Biochemist: The target is the immunity protein Imm6: MTDVPPDARDDAAQVLHCALAGDSDAVVDTFDAVVDRSGMAGAYDVAWCLAAAMVGDSVPHGTWTLDFPGIDEARYDARWVARFISAYANSDVPTGEALFGAALADGQLPECLLTLAGSAVATLRRRTV

The starting design is a 63-residue minibinder: RNALEDIIEEEEKRDLSADQKEKLRPMREWYKKLEKEEDPEVREFGIRMFEIAFNLFVIFYLN

A model of the two together, with the target as the first chain:
Amino acid sequence: MTDVPPDARDDAAQVLHCALAGDSDAVVDTFDAVVDRSGMAGAYDVAWCLAAAMVGDSVPHGTWTLDFPGIDEARYDARWVARFISAYANSDVPTGEALFGAALADGQLPECLLTLAGSAVATLRRRTV
Amino acid sequence: RNALEDIIEEEEKRDLSADQKEKLRPMREWYKKLEKEEDPEVREFGIRMFEIAFNLFVIFYLN
Repeated sequence: MTDVPPDARDDAAQVLHCALAGDSDAVVDTFDAVVDRSGMAGAYDVAWCLAAAMVGDSVPHGTWTLDFPGIDEARYDARWVARFISAYANSDVPTGEALFGAALADGQLPECLLTLAGSAVATLRRRTV
Repeated sequence: RNALEDIIEEEEKRDLSADQKEKLRPMREWYKKLEKEEDPEVREFGIRMFEIAFNLFVIFYLN
């Protein structure tokens, strides 16, 4: 995989660092800096890297859906994160891009990105001692 | 750091609404099914996906 530039990996690491510190303002500032440098495509690449950190490298063949009971009634950001991570697990870049664009058009992208970062923190903390 | 099964049991002990309990039951059954998966690559990946899903579920439905 993937078309993700090295800068996106560095920016994703910075996002995780800020999120681990509980600094939501710093998370937002990091994404804003990415948008200033590389546009929304850059912010997408960072989000994709966060999904990669959670899902990992070894994705078995098949169709994967991150789902939980009641997801259809969940907040926009929860539904978005689950679907974005699923798109990553399936290597479904067009769906990931569509989800990103929809969140932007709906005025929900900052909340979705914060929830994505928080999910990454929660997941990675469980994997470290 | 507790096993996911212990974390699921702790959430089940909370004073949950009937709706929350109905949603938690399929999550527990999903985890049990993953434990029985014979292909370790599929099992390990499925558990990673379950962990992500369970974290979101707890954040948005049990709080």

How does it sit?

Structural biologist: Its third helix lies across the target's helices and a loop that includes Trp64, Leu66 and Phe68, while its second helix meets that loop around Pro69. Every structure and outcome here is a computed view of the interface, not a measurement.

Biochemist: What happens with W30Q? Binder Trp30, in helix 2, only grazes target Asp67.

Structural biologist: The mutant ranks higher and becomes the best design so far. Gln30 makes no lasting target contact, so the contacts don't explain the gain.

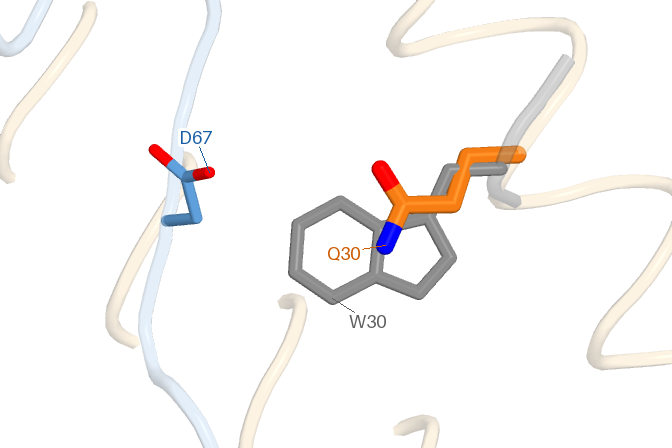
W30Q beside target Asp67, with the old side chain gray, the new one orange and target residues blue. In every panel, a dashed line is a polar contact in that particular model; the discussion ignores those that don't recur across predictions.

Biochemist: And I52F with N55E, in helix 3? Ile52 sits against target Met54, Val55, Leu66 and Ile85, while Asn55 touches Ala122 and hydrogen-bonds to Thr123 and Arg126.

Structural biologist: That is a far poorer predicted binder, with no reliable placement on the target. The ring may crowd the hydrophobic pocket, and glutamate cannot donate hydrogen bonds as asparagine does, but either replacement could be responsible.

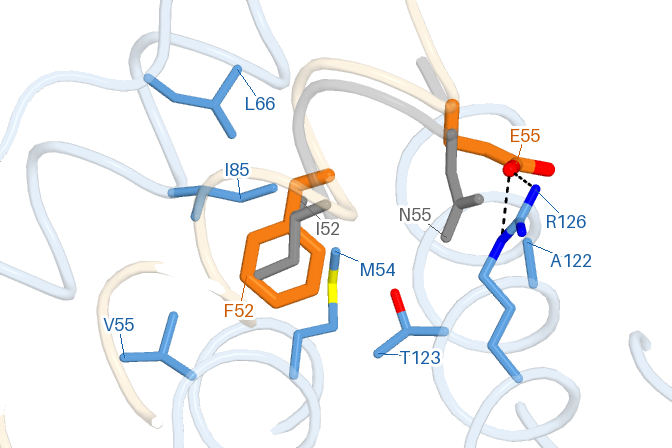
I52F and N55E with target Met54, Leu66, Ile85, Thr123 and Arg126.

Biochemist: Binder Phe45 rests on target Val55, Val59, Pro60 and Trp64. What does F45W do?

Structural biologist: It is expected to hurt. Tryptophan keeps those partners and adds target Ala89, so lost contacts aren't the cause. Perhaps the larger ring fits less comfortably.

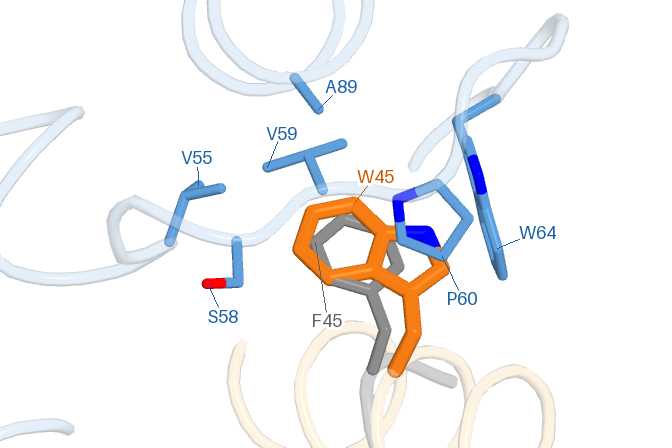
F45W among target Val55, Val59, Pro60, Trp64 and Ala89.

Biochemist: How about V42Q with R48I? Val42 touches target Pro60, and Arg48 hydrogen-bonds to the backbone of target Val55 while lying against Arg127.

Structural biologist: This is a better predicted binder, and both replacements carry forward. Gln42 hydrogen-bonds to the backbone of target His61 and leans on Trp64, while Ile48 only skims the surface. The new bond may help, as may removing a positive charge beside target Arg127, though their shares can't be separated.

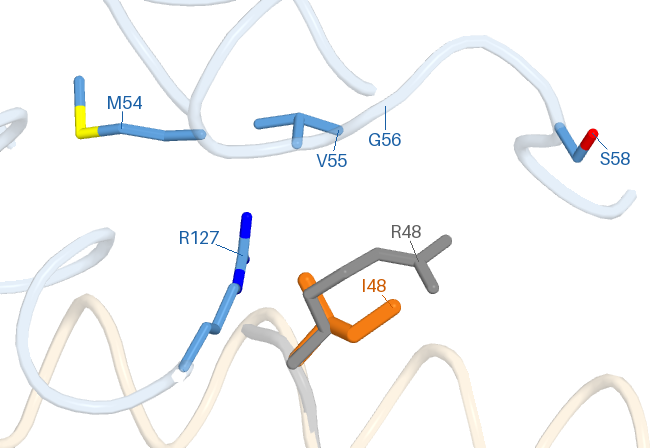
R48I near target Met54, Val55 and Arg127.

Biochemist: What about P26A with F60V? Pro26 meets target Pro69, and Phe60 covers target Arg75, Asp77, Ala78 and Thr115.

Structural biologist: The pair ranks higher and joins the best design so far. Ala26 still meets Pro69, while Val60 keeps only Ala78. Alanine may steady helix 2, since proline lacks the backbone hydrogen-bond donor a helix uses, or a smaller residue at position 60 may suit that partly polar patch.

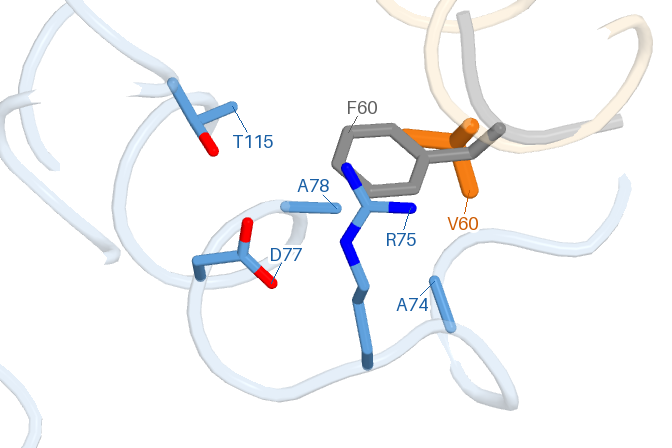
F60V with target Arg75, Asp77, Ala78 and Thr115.

Biochemist: Take I7L, I48P and E51L together. Ile7 touches target Arg126, Ile48 makes only glancing contacts, and Glu51 forms a salt bridge with target Arg127.

Structural biologist: They are expected to hurt badly, and no dependable bound arrangement emerges. Proline plausibly disrupts the main binding helix, and leucine cannot form the salt bridge, but neither effect is isolated.

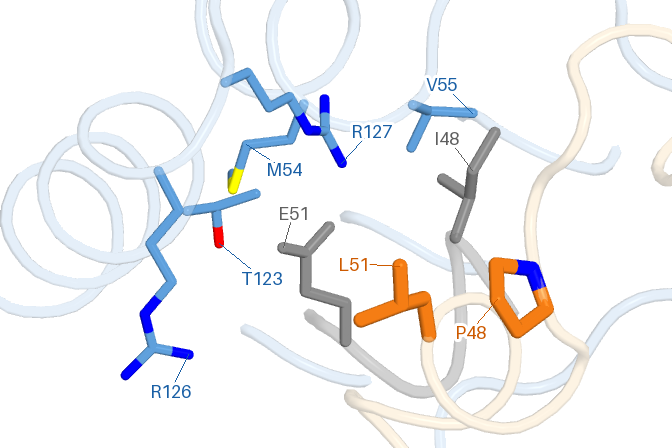
E51L and I48P, laid onto the earlier design's pose, near target Val55, Arg126 and Arg127.

Biochemist: And Q42E with F57V? Gln42 has its bond to target His61, and Phe57 lies against target Phe68.

Structural biologist: The mutant ranks lower. Glu42 loses the bond and only brushes target Trp64, while Val57 still reaches Phe68. The missing amide or the loss of ring-to-ring packing could account for it.

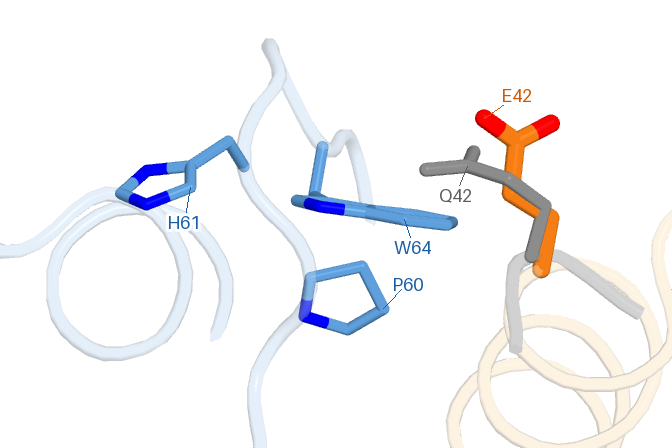
Q42E beside target Pro60, His61 and Trp64.

Biochemist: Binder Glu11, in helix 1, has no consistent target contact. What does E11L do?

Structural biologist: It ranks about level with the best design so far and isn't adopted. Leu11 doesn't engage the target either, which is probably why.

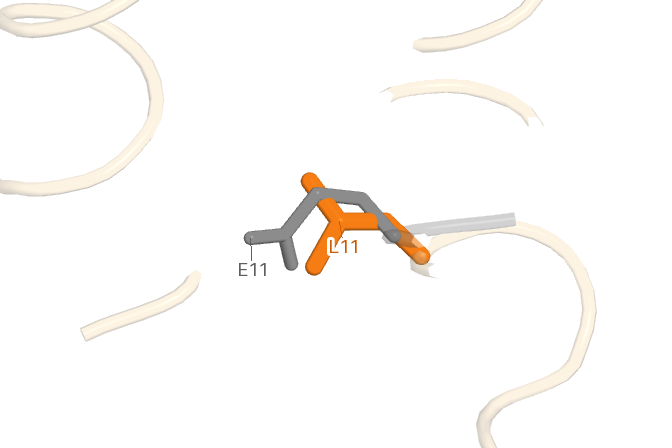
E11L, with no target residue close enough to draw.

Biochemist: What about I52M with L56F? Ile52 occupies its hydrophobic pocket, and Leu56 nestles against target Phe68, Val81 and Ala82.

Structural biologist: Together they make a much poorer predicted binder. Met52 extends to target Thr123, and Phe56 to target Thr115 and Ser119, while binder Glu51 loses its salt bridge and Asn55 its bond to Thr123. The new side chains may push those polar partners apart.

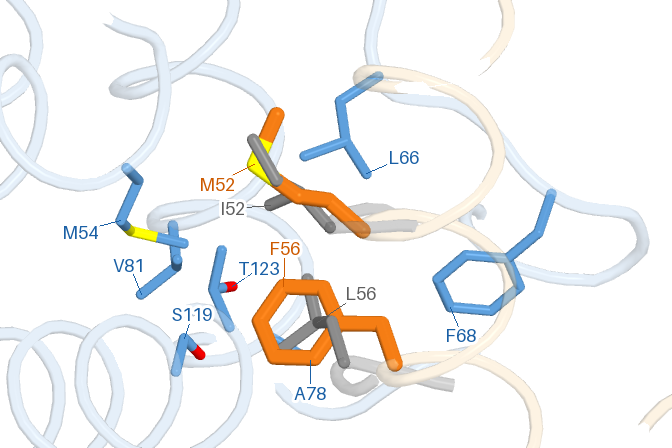
L56F and I52M with target Met54, Leu66, Phe68, Ser119 and Thr123.

Biochemist: And A53G with V60F? Ala53 touches target Leu66, and Val60 touches target Ala78.

Structural biologist: That combination is expected to hurt. Phe60 recovers its earlier contacts, but Gly53 hardly reaches the target loop. Glycine may loosen both helix and packing, and the restored ring could also carry a cost.

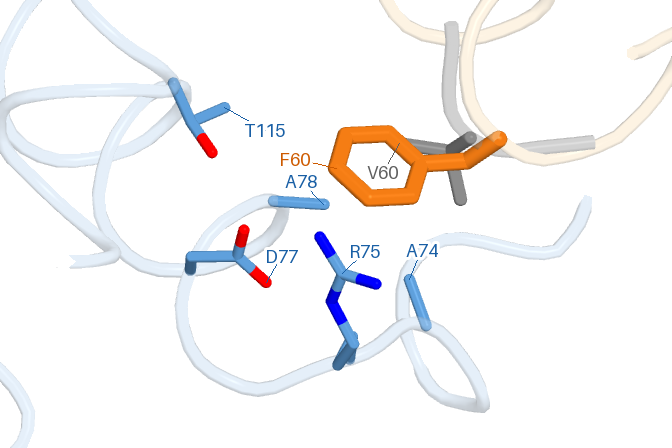
V60F with target Arg75, Asp77, Ala78 and Thr115.

Biochemist: How do K23M, N55L and L56F fare? On the target, Lys23 meets Pro69, Asn55 bonds to Thr123 and Arg126, and Leu56 contacts Phe68, Val81 and Ala82.

Structural biologist: They rank lower. Met23 keeps its predecessor's contact, Leu55 lies against target Ala122 and Arg126 without hydrogen bonds, and Phe56 again stretches to target Thr115 and Ser119. Lost bonds and crowding are both plausible causes.

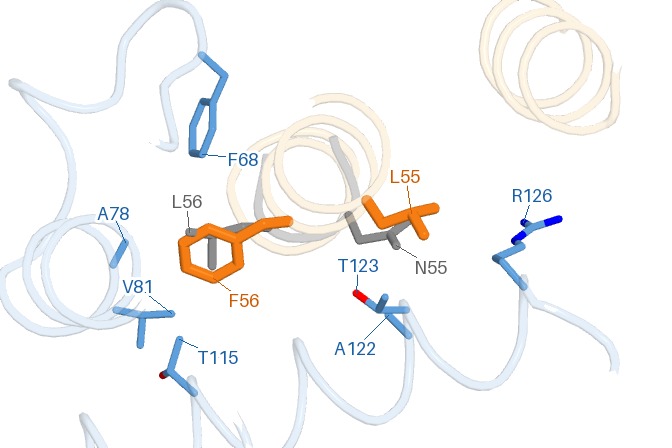
L56F and N55L with target Phe68, Val81, Ala122, Thr123 and Arg126.

Biochemist: What does I52M do alone, where isoleucine contacts target Met54, Val55, Leu66 and Ile85?

Structural biologist: It gives a poorer predicted binder, although methionine keeps all those neighbors and adds target Thr123. The pocket seems to prefer isoleucine's compact, branched shape. The drop is smaller than with I52M and L56F together, suggesting that Phe56 adds to the harm in that pair.

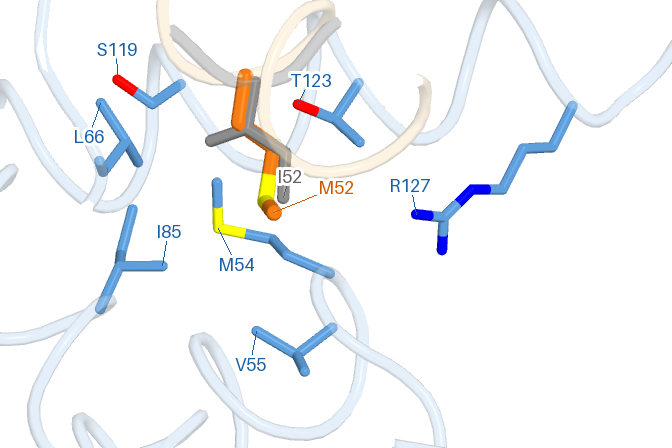
I52M among target Met54, Val55, Leu66, Ile85 and Thr123.

Biochemist: And E11L, K21R and F54L? Binder Glu11, Lys21 and Phe54 all lack persistent target contacts.

Structural biologist: The mutant ranks higher and is now the best design so far. None of the new residues settles against the target, so contacts offer no explanation. E11L alone makes little difference, which points toward the other replacements or the combination, perhaps acting on the binder's own fold.

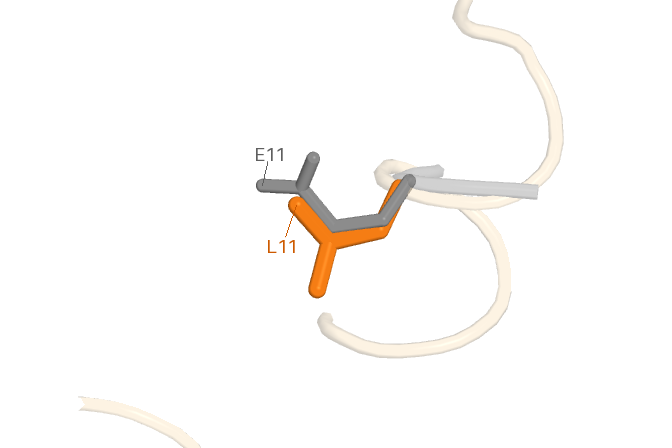
E11L, with no target residue near enough to show.

Biochemist: What about A26T, I48T and V60L? Ala26 meets target Pro69, Ile48 skims target Met54, Val55 and Arg127, and Val60 touches target Ala78.

Structural biologist: They are expected to hurt a great deal. The threonines keep similar contacts, Leu60 adds target Phe68 and Arg75, and binder Phe45 loses target Val55. Threonine is a weak helix former, and leucine may shift how helix 3 sits, but the cause is uncertain.

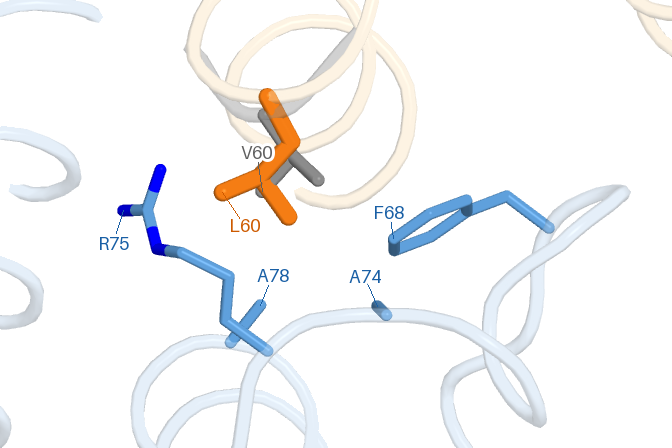
V60L with target Phe68, Ala74, Arg75 and Ala78.

Biochemist: What happens with F45L, given Phe45's contacts with target Val55, Val59, Pro60 and Trp64?

Structural biologist: It ranks lower. Leucine keeps the others but no longer reaches Val55, so it probably fills this patch less completely.

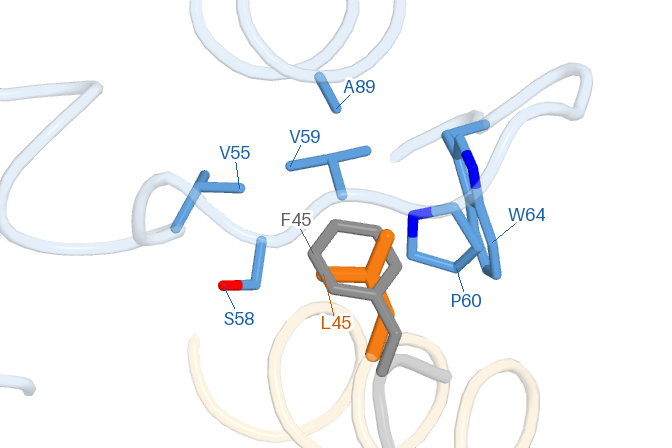
F45L among target Val55, Val59, Pro60 and Trp64.

Biochemist: And I48M with V60M? Ile48 is at the fringe of contact, and Val60 rests on target Ala78.

Structural biologist: The result is a poorer predicted binder. Met48 settles on target Val55 and Arg127, and Met60 adds target Arg75, but binder Ile52 loses Val55. These long, flexible side chains may gain peripheral contact at the expense of the central fit.

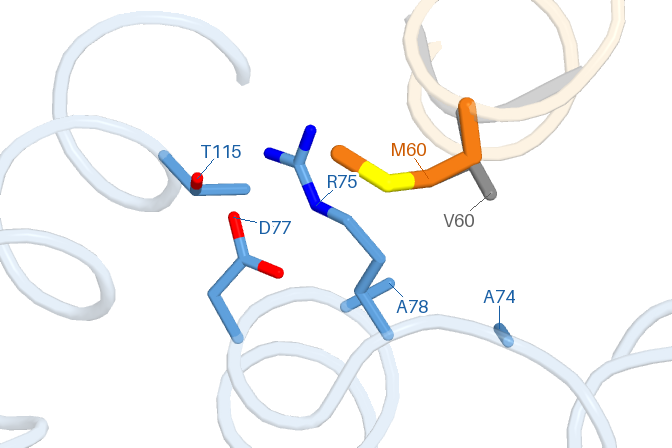
V60M near target Arg75 and Ala78.

Biochemist: How about F45Q with I59V? Phe45 covers its hydrophobic patch, while Ile59 just brushes target Arg75, Gly118 and Ser119.

Structural biologist: The pair is expected to hurt. Gln45 hydrogen-bonds to the backbone of target Val55 and still touches Val59, Pro60 and Trp64, while the binder's new Val59 grazes target Arg75. The bond probably doesn't repay the lost aromatic surface, though I59V may contribute.

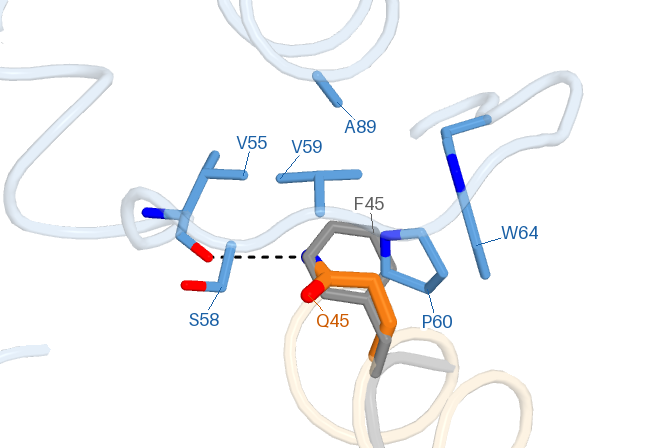
F45Q among target Val55, Val59, Pro60 and Trp64.

Biochemist: What do A53Y and Y61N do? Ala53 sits against target Leu66 and Phe68. Tyr61 lies on target Phe68 and Gly70, and hydrogen-bonds to the glycine's backbone.

Structural biologist: That mutant ranks far lower. Tyr53 also reaches target Ala82, but Asn61 loses its hold, and binder Met27 and Ile52 part from target Phe68 and Leu66, respectively. A bulky residue at 53 may wedge the surfaces apart just as the anchor at 61 disappears.

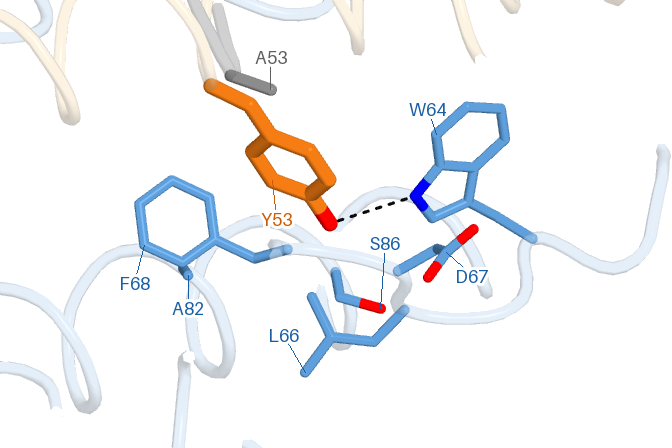
A53Y with target Leu66, Phe68 and Ala82.

Biochemist: And I52V with Y61Q? Ile52 contacts target Met54, Val55, Leu66 and Ile85, and Tyr61 holds target Phe68 and Gly70.

Structural biologist: It is a poorer predicted binder. Val52 retains only Met54 and Leu66, while Gln61 preserves the Phe68 contact and the backbone bond to Gly70. Valine probably underfills the pocket, although losing the tyrosine ring could matter too.

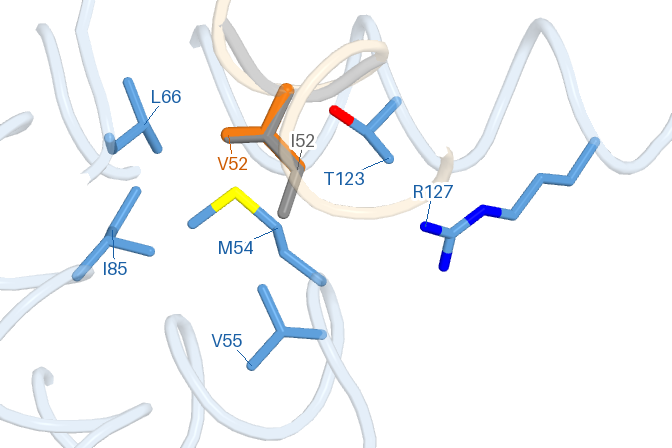
I52V among target Met54, Val55, Leu66 and Ile85.

Biochemist: Which design is best overall?

Structural biologist: The one carrying E11L, K21R, P26A, W30Q, V42Q, R48I, F54L and F60V. It is a far better predicted binder than the starting design, and its interface is modelled with confidence.

Its sequence is: RNALEDIIEELEKRDLSADQREKLRAMREQYKKLEKEEDPEQREFGIIMFEIALNLFVIVYLN

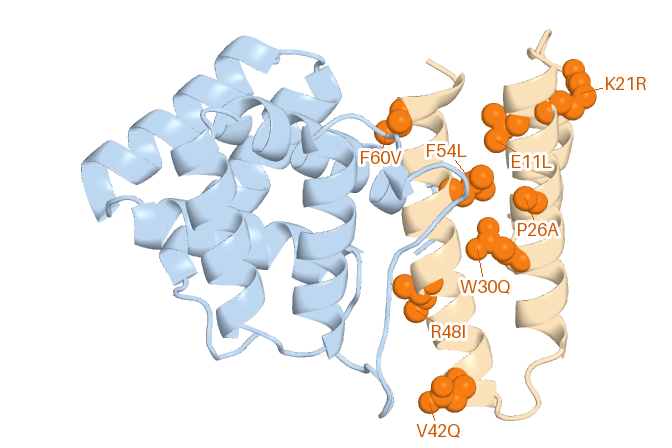
The final complex, with the target pale blue, the binder pale orange and side chains that differ from the start as orange spheres.

Biochemist: So what does Imm6 want from a binder?

Structural biologist: The predictions favor an intact third helix with closely fitted hydrophobic side chains. Binder Phe45 suits the patch around target Pro60 and Trp64 better than tryptophan or leucine does, and Ile52 suits the pocket by target Leu66 and Ile85 better than methionine. Combined replacements suggest, less directly, keeping a small Ala53, a medium Leu56, a compact Val60, and aromatic Phe57 and Tyr61 against target Phe68.

Around that core, they favor polar residues with specific partners: binder Gln42 with the backbone of target His61, Glu51 with target Arg127, and Asn55 with target Thr123. They lean against a positive charge at binder position 48, proline or glycine within the contacting helices, and extra bulk at 52, 53, 56 or 60. Side chains that touch more of the target often rank lower here, so the predictions favor a close fit over a longer reach.